Our target was a thioesterase superfamily protein from Actinomycetes. Its site combined a strand at the start of the chain with neighbouring helices and a short loop, and the binder was a nanobody.

The target sequence: MAVYRHRVRYHEADAQGFLFNSRYLELADVAMTEFFRSLGWPYRELIACGADPAVVSAHVTYVKPARFDDVLDVDVRCSRVGRSSFQLDMTVTRDADTIALMELVYVNVDAEAARSRPLPEAVAEVLRECAARSANDGEDG

The starting nanobody: QLQLVESGGGLVQAGGSMRLSCAASGTSFVGGMGWHRQAPGKQRELVARIYGKVTYYDDSVKGRFTISRDNTKNTVYLQMNSLKVEDTAVYYCAAFAKYDSDYTLGYDQYWGQGTQVTVSS

Residues are numbered sequentially along each chain, without an antibody numbering scheme. Every structure and every effect on binding came from computation, and none was measured.

At the start, the binder's CDR3 lay along the target's strand, from Ala2 to Arg7, and reached the helix bearing Glu34, Arg37 and Ser38. CDR2 met the target around Gly40 and along the helix bearing Val126 and Glu129. Each step was compared with the parent, meaning the best design up to that point.

When L105F and G106K were introduced into the parent in the first step, predicted binding declined sharply. The binder's Leu105 had rested against the target's Ala2 through Arg5, with a hydrogen bond between its backbone and that of Arg5. Next door, Gly106 had only grazed the target's Val3 and Glu34. The variant could not be placed reliably, and this step alone could not divide the blame.

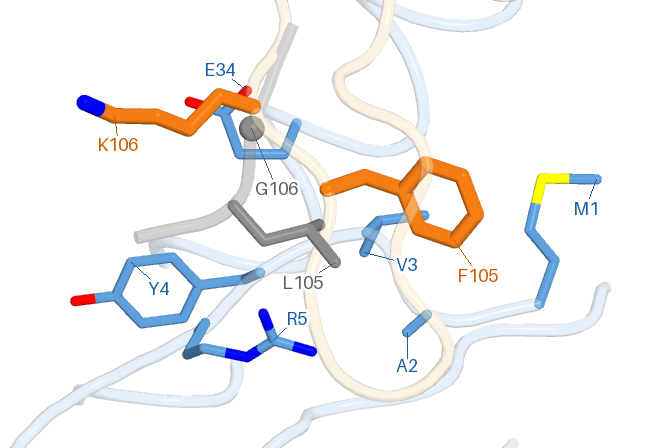
L105F and G106K are laid onto the parent's pose, with old side chains in gray, new ones in orange, and target residues Met1 through Arg5 and Glu34 in blue. The close-ups each come from a single predicted structure, whose polar contacts are dashed; the text counts only contacts that most of the models share.

With D102P, the modelled interaction was essentially undisturbed. The binder's Asp102 had only brushed the target's Arg5 and Val71, and proline did the same. This CDR3 position apparently tolerated losing a charge and gaining a stiffer backbone, but the change was not kept at this step.

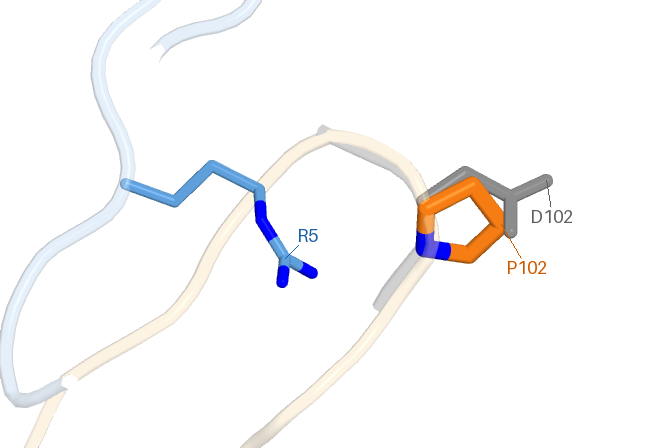
D102P is shown beside the target's Arg5.

After L105F alone, the predicted affinity was lower. Phenylalanine kept leucine's contacts along the strand and also reached the target's Asp73. Nearby, the binder's Ser101 lost its hydrogen bond to the target's Arg5 while Thr104 gained one, and the binder's Tyr107 gained one to the target's Arg37. The ring may have nudged the loop into a poorer fit, so notice that added contacts need not mean a better design.

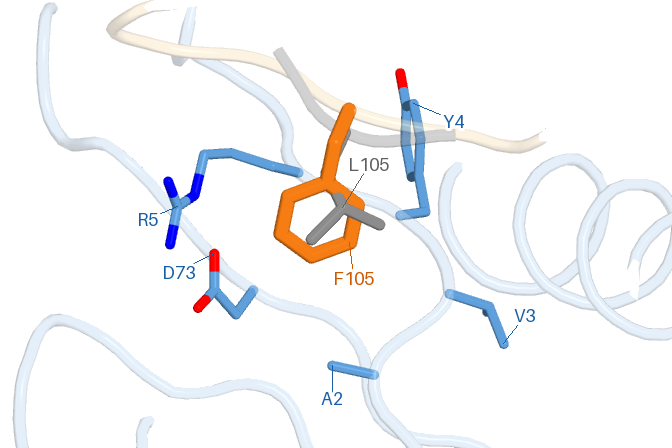
L105F is shown with the target's Ala2 through Arg5 and Asp73.

When G106Q was introduced, computed binding fell steeply, and no dependable arrangement of the complex emerged. The binder's Gly106 had made very little contact, yet replacing it was enough to do this. Glycine fits tight spaces and adopts backbone angles that other residues find costly, and either property might have mattered here.

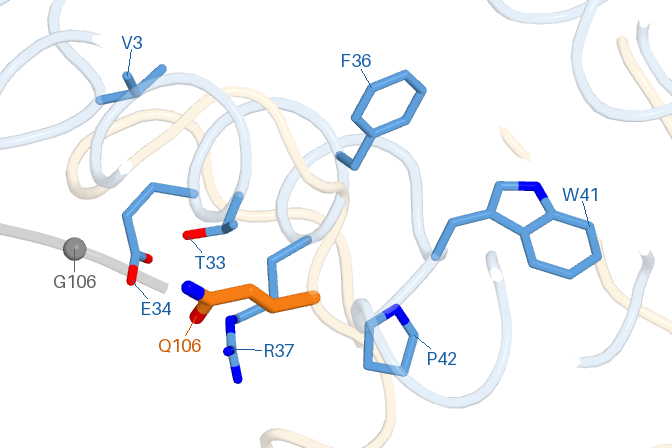
G106Q is laid onto the parent's pose near target residues including Val3, Glu34 and Arg37.

Due to Y51L and Y107L together, the predicted interaction was severely undermined. In CDR2, Tyr51 had lain against the target's Leu39, Val126, Glu129 and Cys130. In CDR3, Tyr107 had covered the target's Val3, Arg37 and Ser38, with a backbone hydrogen bond to Glu34. Leucines may have been poor substitutes for these broad rings, but the variant's position was uncertain and the effects could not be separated.

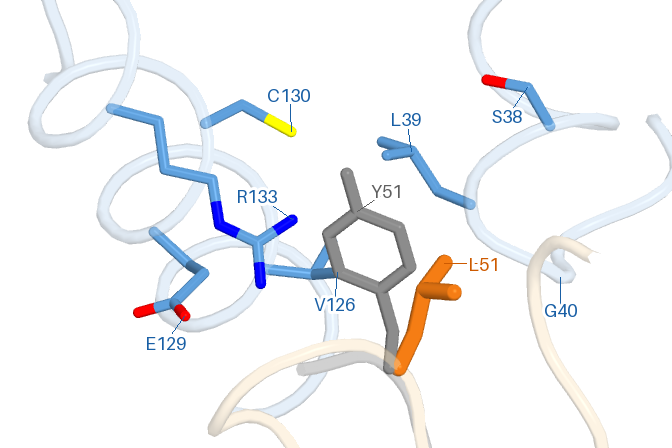
Y51L is laid onto the parent's pose among target residues including Leu39, Val126, Glu129 and Cys130.

After Y103W and G106D, the expected affinity was far lower. The binder's Tyr103 had leaned on the target's Arg7, but the new complex was too uncertain to show what tryptophan did. Lysine, glutamine and aspartate at binder position 106 had now each accompanied a large loss. That pointed toward the missing glycine, whatever charge replaced it, although tryptophan could have contributed.

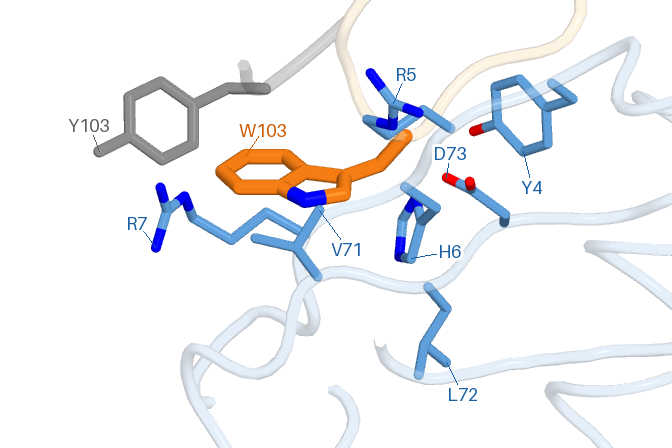
Y103W is laid onto the parent's pose near the target's Tyr4 through Arg7 and Val71 through Asp73.

When D102P and Y103E were introduced, predicted binding improved. The binder's Pro102 still only skimmed the target, while Glu103 kept the contact with the target's Arg7 and added a salt bridge to it. Since proline alone had made little difference, the likely explanation was the pairing of glutamate's negative charge with the arginine, though proline may have helped position it. Both changes were carried forward into the new parent.

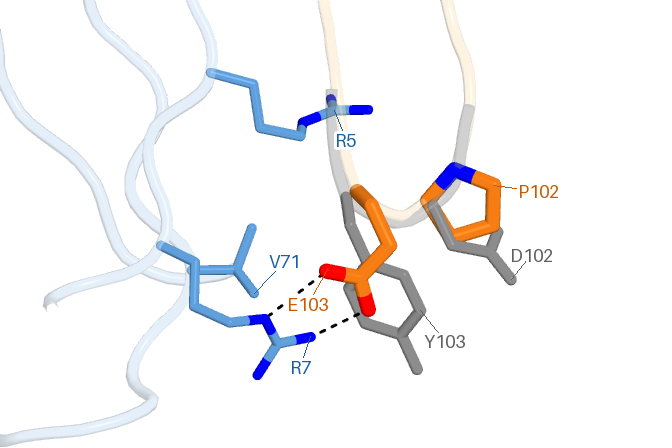
Y103E and D102P are shown with the target's Arg5, Arg7 and Val71.

Due to E103Y and L105V, the modelled interaction was greatly weakened. Restoring tyrosine removed the salt bridge to the target's Arg7. Valine, shorter than leucine and branched closer to the backbone, lost both the contact with the target's Ala2 and the backbone hydrogen bond with Arg5. The drop seemed too large for a simple undoing of the previous gain, suggesting that valine carried its own cost.

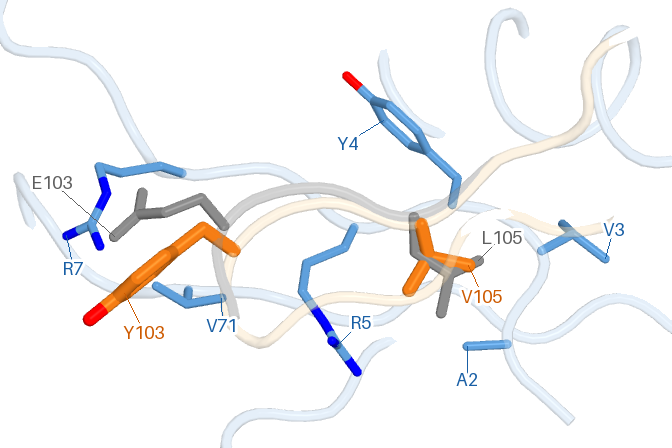
L105V and E103Y are shown with the target's Ala2 through Arg5, Arg7 and Val71.

After G32A, in CDR1, the predicted affinity was higher. In the parent, Gly32 had made only glancing contact with the target's Ser38, Leu39 and Gly40. Alanine settled against Leu39 and restored a backbone hydrogen bond with Ser38 that the starting design had made. Elsewhere, the binder's Lys53 gained contact with the target's Glu129, and the binder's Lys98 and Tyr107 gained hydrogen bonds to the target's Ala2 and Arg37, respectively. The added methyl group may have filled a small space and steadied the backbone. This variant became the parent.

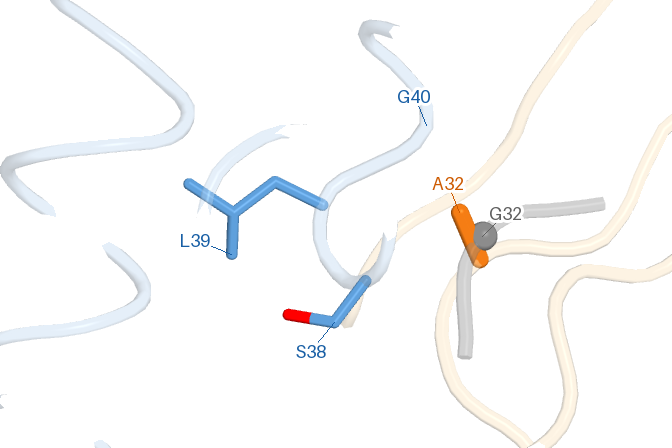
G32A is shown with the target's Ser38, Leu39 and Gly40.

When Y51L and L105F were introduced into that parent, computed binding dropped heavily. The binder's Tyr51 had by now also reached the target's Arg133, and the binder's Leu105 still lay along the strand, but the variant gave no trustworthy contacts to compare. L105F alone had been less damaging in an earlier parent, so losing the ring at position 51 probably added to the harm.

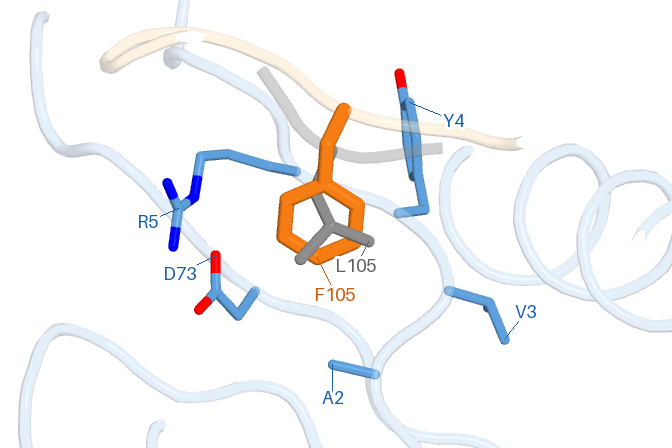
L105F is drawn beside the target's Ala2 through Arg5 and Asp73.

Due to K53V and F96Y, the predicted interaction was undermined. In CDR2, Val53 kept the backbone hydrogen bond to the target's Glu129 but lost lysine's packing there. In CDR3, Tyr96 retained phenylalanine's contacts with the target's Arg37, Gly40 and Pro42, and added Ser38. Meanwhile, the binder's Arg49 moved against the target's Trp41, giving up its hold on Gly40 and its salt bridge with Glu45. That shift may explain the loss, though neither change was tested alone.

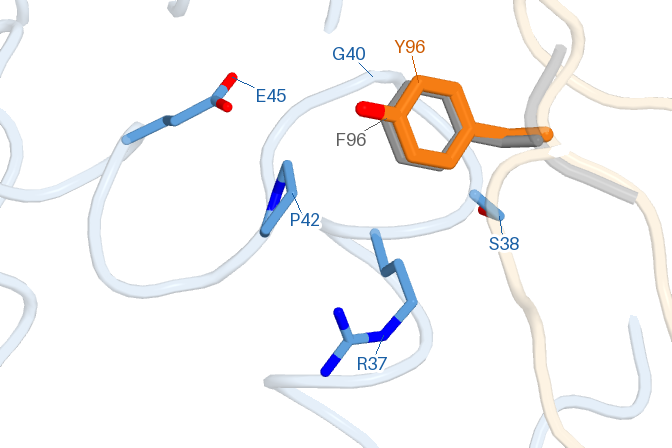
F96Y is shown with the target's Arg37, Ser38, Gly40, Pro42 and Glu45.

After F96S, the expected affinity was lower. Serine touched the target's Ser38 and hydrogen bonded to the backbone of Arg37 and Gly40, but the ring's packing was gone, and the binder's Gln109 now met the target's Pro42. Once again, the binder's Arg49 let go of the target's Gly40 and Glu45. With both a larger and a smaller replacement accompanying this shift, Phe96 plausibly helped keep that arginine in place.

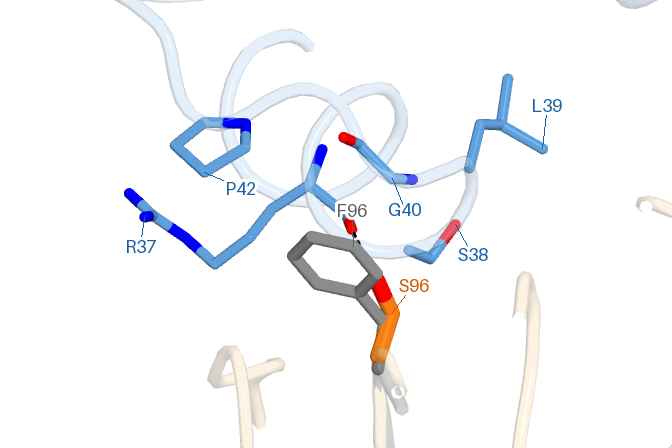
F96S is shown with the target's Arg37 through Gly40 and Pro42.

When L105Y was introduced, modelled binding declined steeply. Tyrosine preserved leucine's contacts with the target's Ala2 through Arg5, including the backbone hydrogen bond, and the binder's Thr104 even gained a bond to that arginine's backbone. The contacts did not explain the loss. Perhaps a bulky ring with a polar tip fitted poorly where leucine had sat.

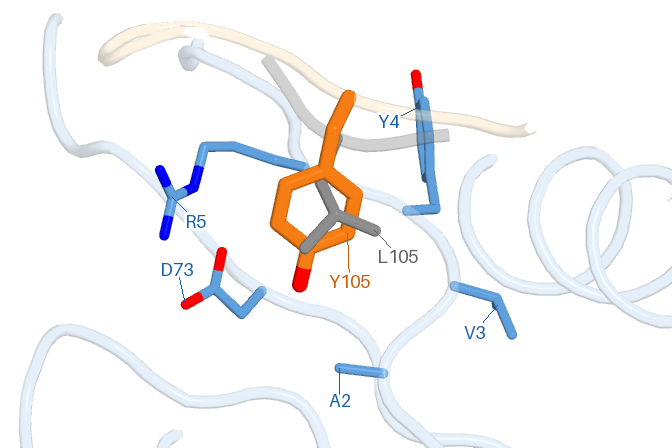
L105Y is shown with the target's Ala2 through Arg5 and Asp73.

Due to Y51F, the computed interaction was weakened. Phenylalanine touched the same target residues as tyrosine, and the binder's Phe96 gained contact with the target's Ser38. However, the binder's Arg49 moved against the target's Trp41 and lost its salt bridge with Glu45. The tyrosine hydroxyl had shown no hydrogen bond to the target, so its contribution may have been indirect.

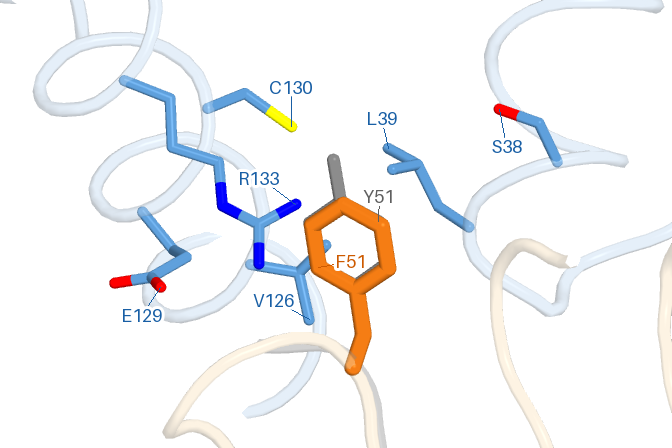
Y51F is shown with the target's Ser38, Leu39, Val126, Glu129, Cys130 and Arg133.

After R49Y, the predicted affinity was much lower. In CDR2, Arg49 had rested on the target's Gly40, hydrogen bonded to its backbone and paired with Glu45. Tyrosine merely grazed Gly40. An uncharged ring presumably could not replace a long, flexible side chain that offered both hydrogen bond donors and a positive charge.

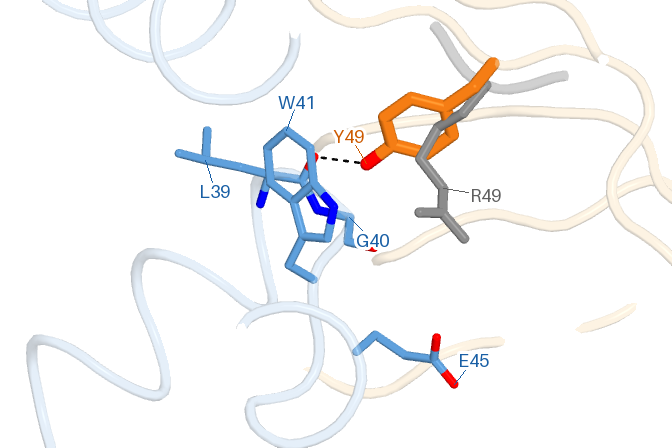
R49Y is shown with the target's Leu39, Gly40, Trp41 and Glu45.

The best design overall therefore carried G32A, D102P and Y103E. It was predicted to bind far better than the start, and its interface was modelled with confidence.

Its sequence: QLQLVESGGGLVQAGGSMRLSCAASGTSFVGAMGWHRQAPGKQRELVARIYGKVTYYDDSVKGRFTISRDNTKNTVYLQMNSLKVEDTAVYYCAAFAKYDSPETLGYDQYWGQGTQVTVSS

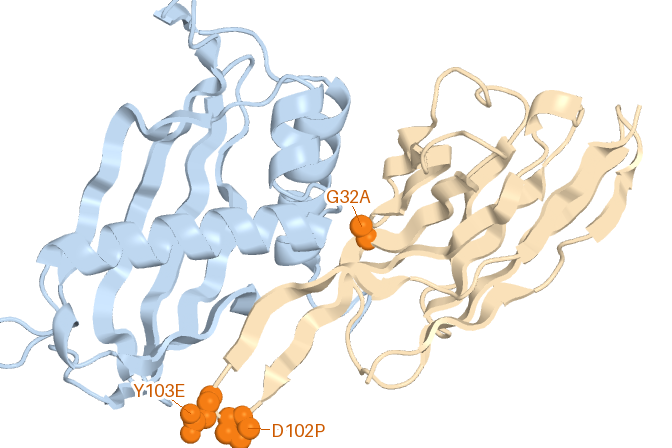
The whole final complex is shown with the target in pale blue, the binder in pale orange, and the side chains from G32A, D102P and Y103E as orange spheres.

So what did this target want from a binder? Along its strand, the predictions favored acidic partners for the target's arginines, with the binder's Glu103 meeting Arg7 and its Asp100, which was never varied, meeting Arg5. They favored the medium-sized aliphatic side chain of leucine at binder position 105, followed by glycine at 106, while position 102 accepted either aspartate or proline.

Against the helices and loop, they favored a small alanine at binder position 32, tyrosine at 51, phenylalanine at 96, and arginine at 49 to reach the target's Gly40 and Glu45. The binder's Tyr107 spanned strand and helix, although its role was never isolated.

The things to avoid in the binder were aromatic rings and probably valine at 105, added side chains at 106, trimming the rings at 51 or 96, and changes that cost Arg49 its salt bridge. Above all, the predictions favored matched charge and close fit over extra bulk.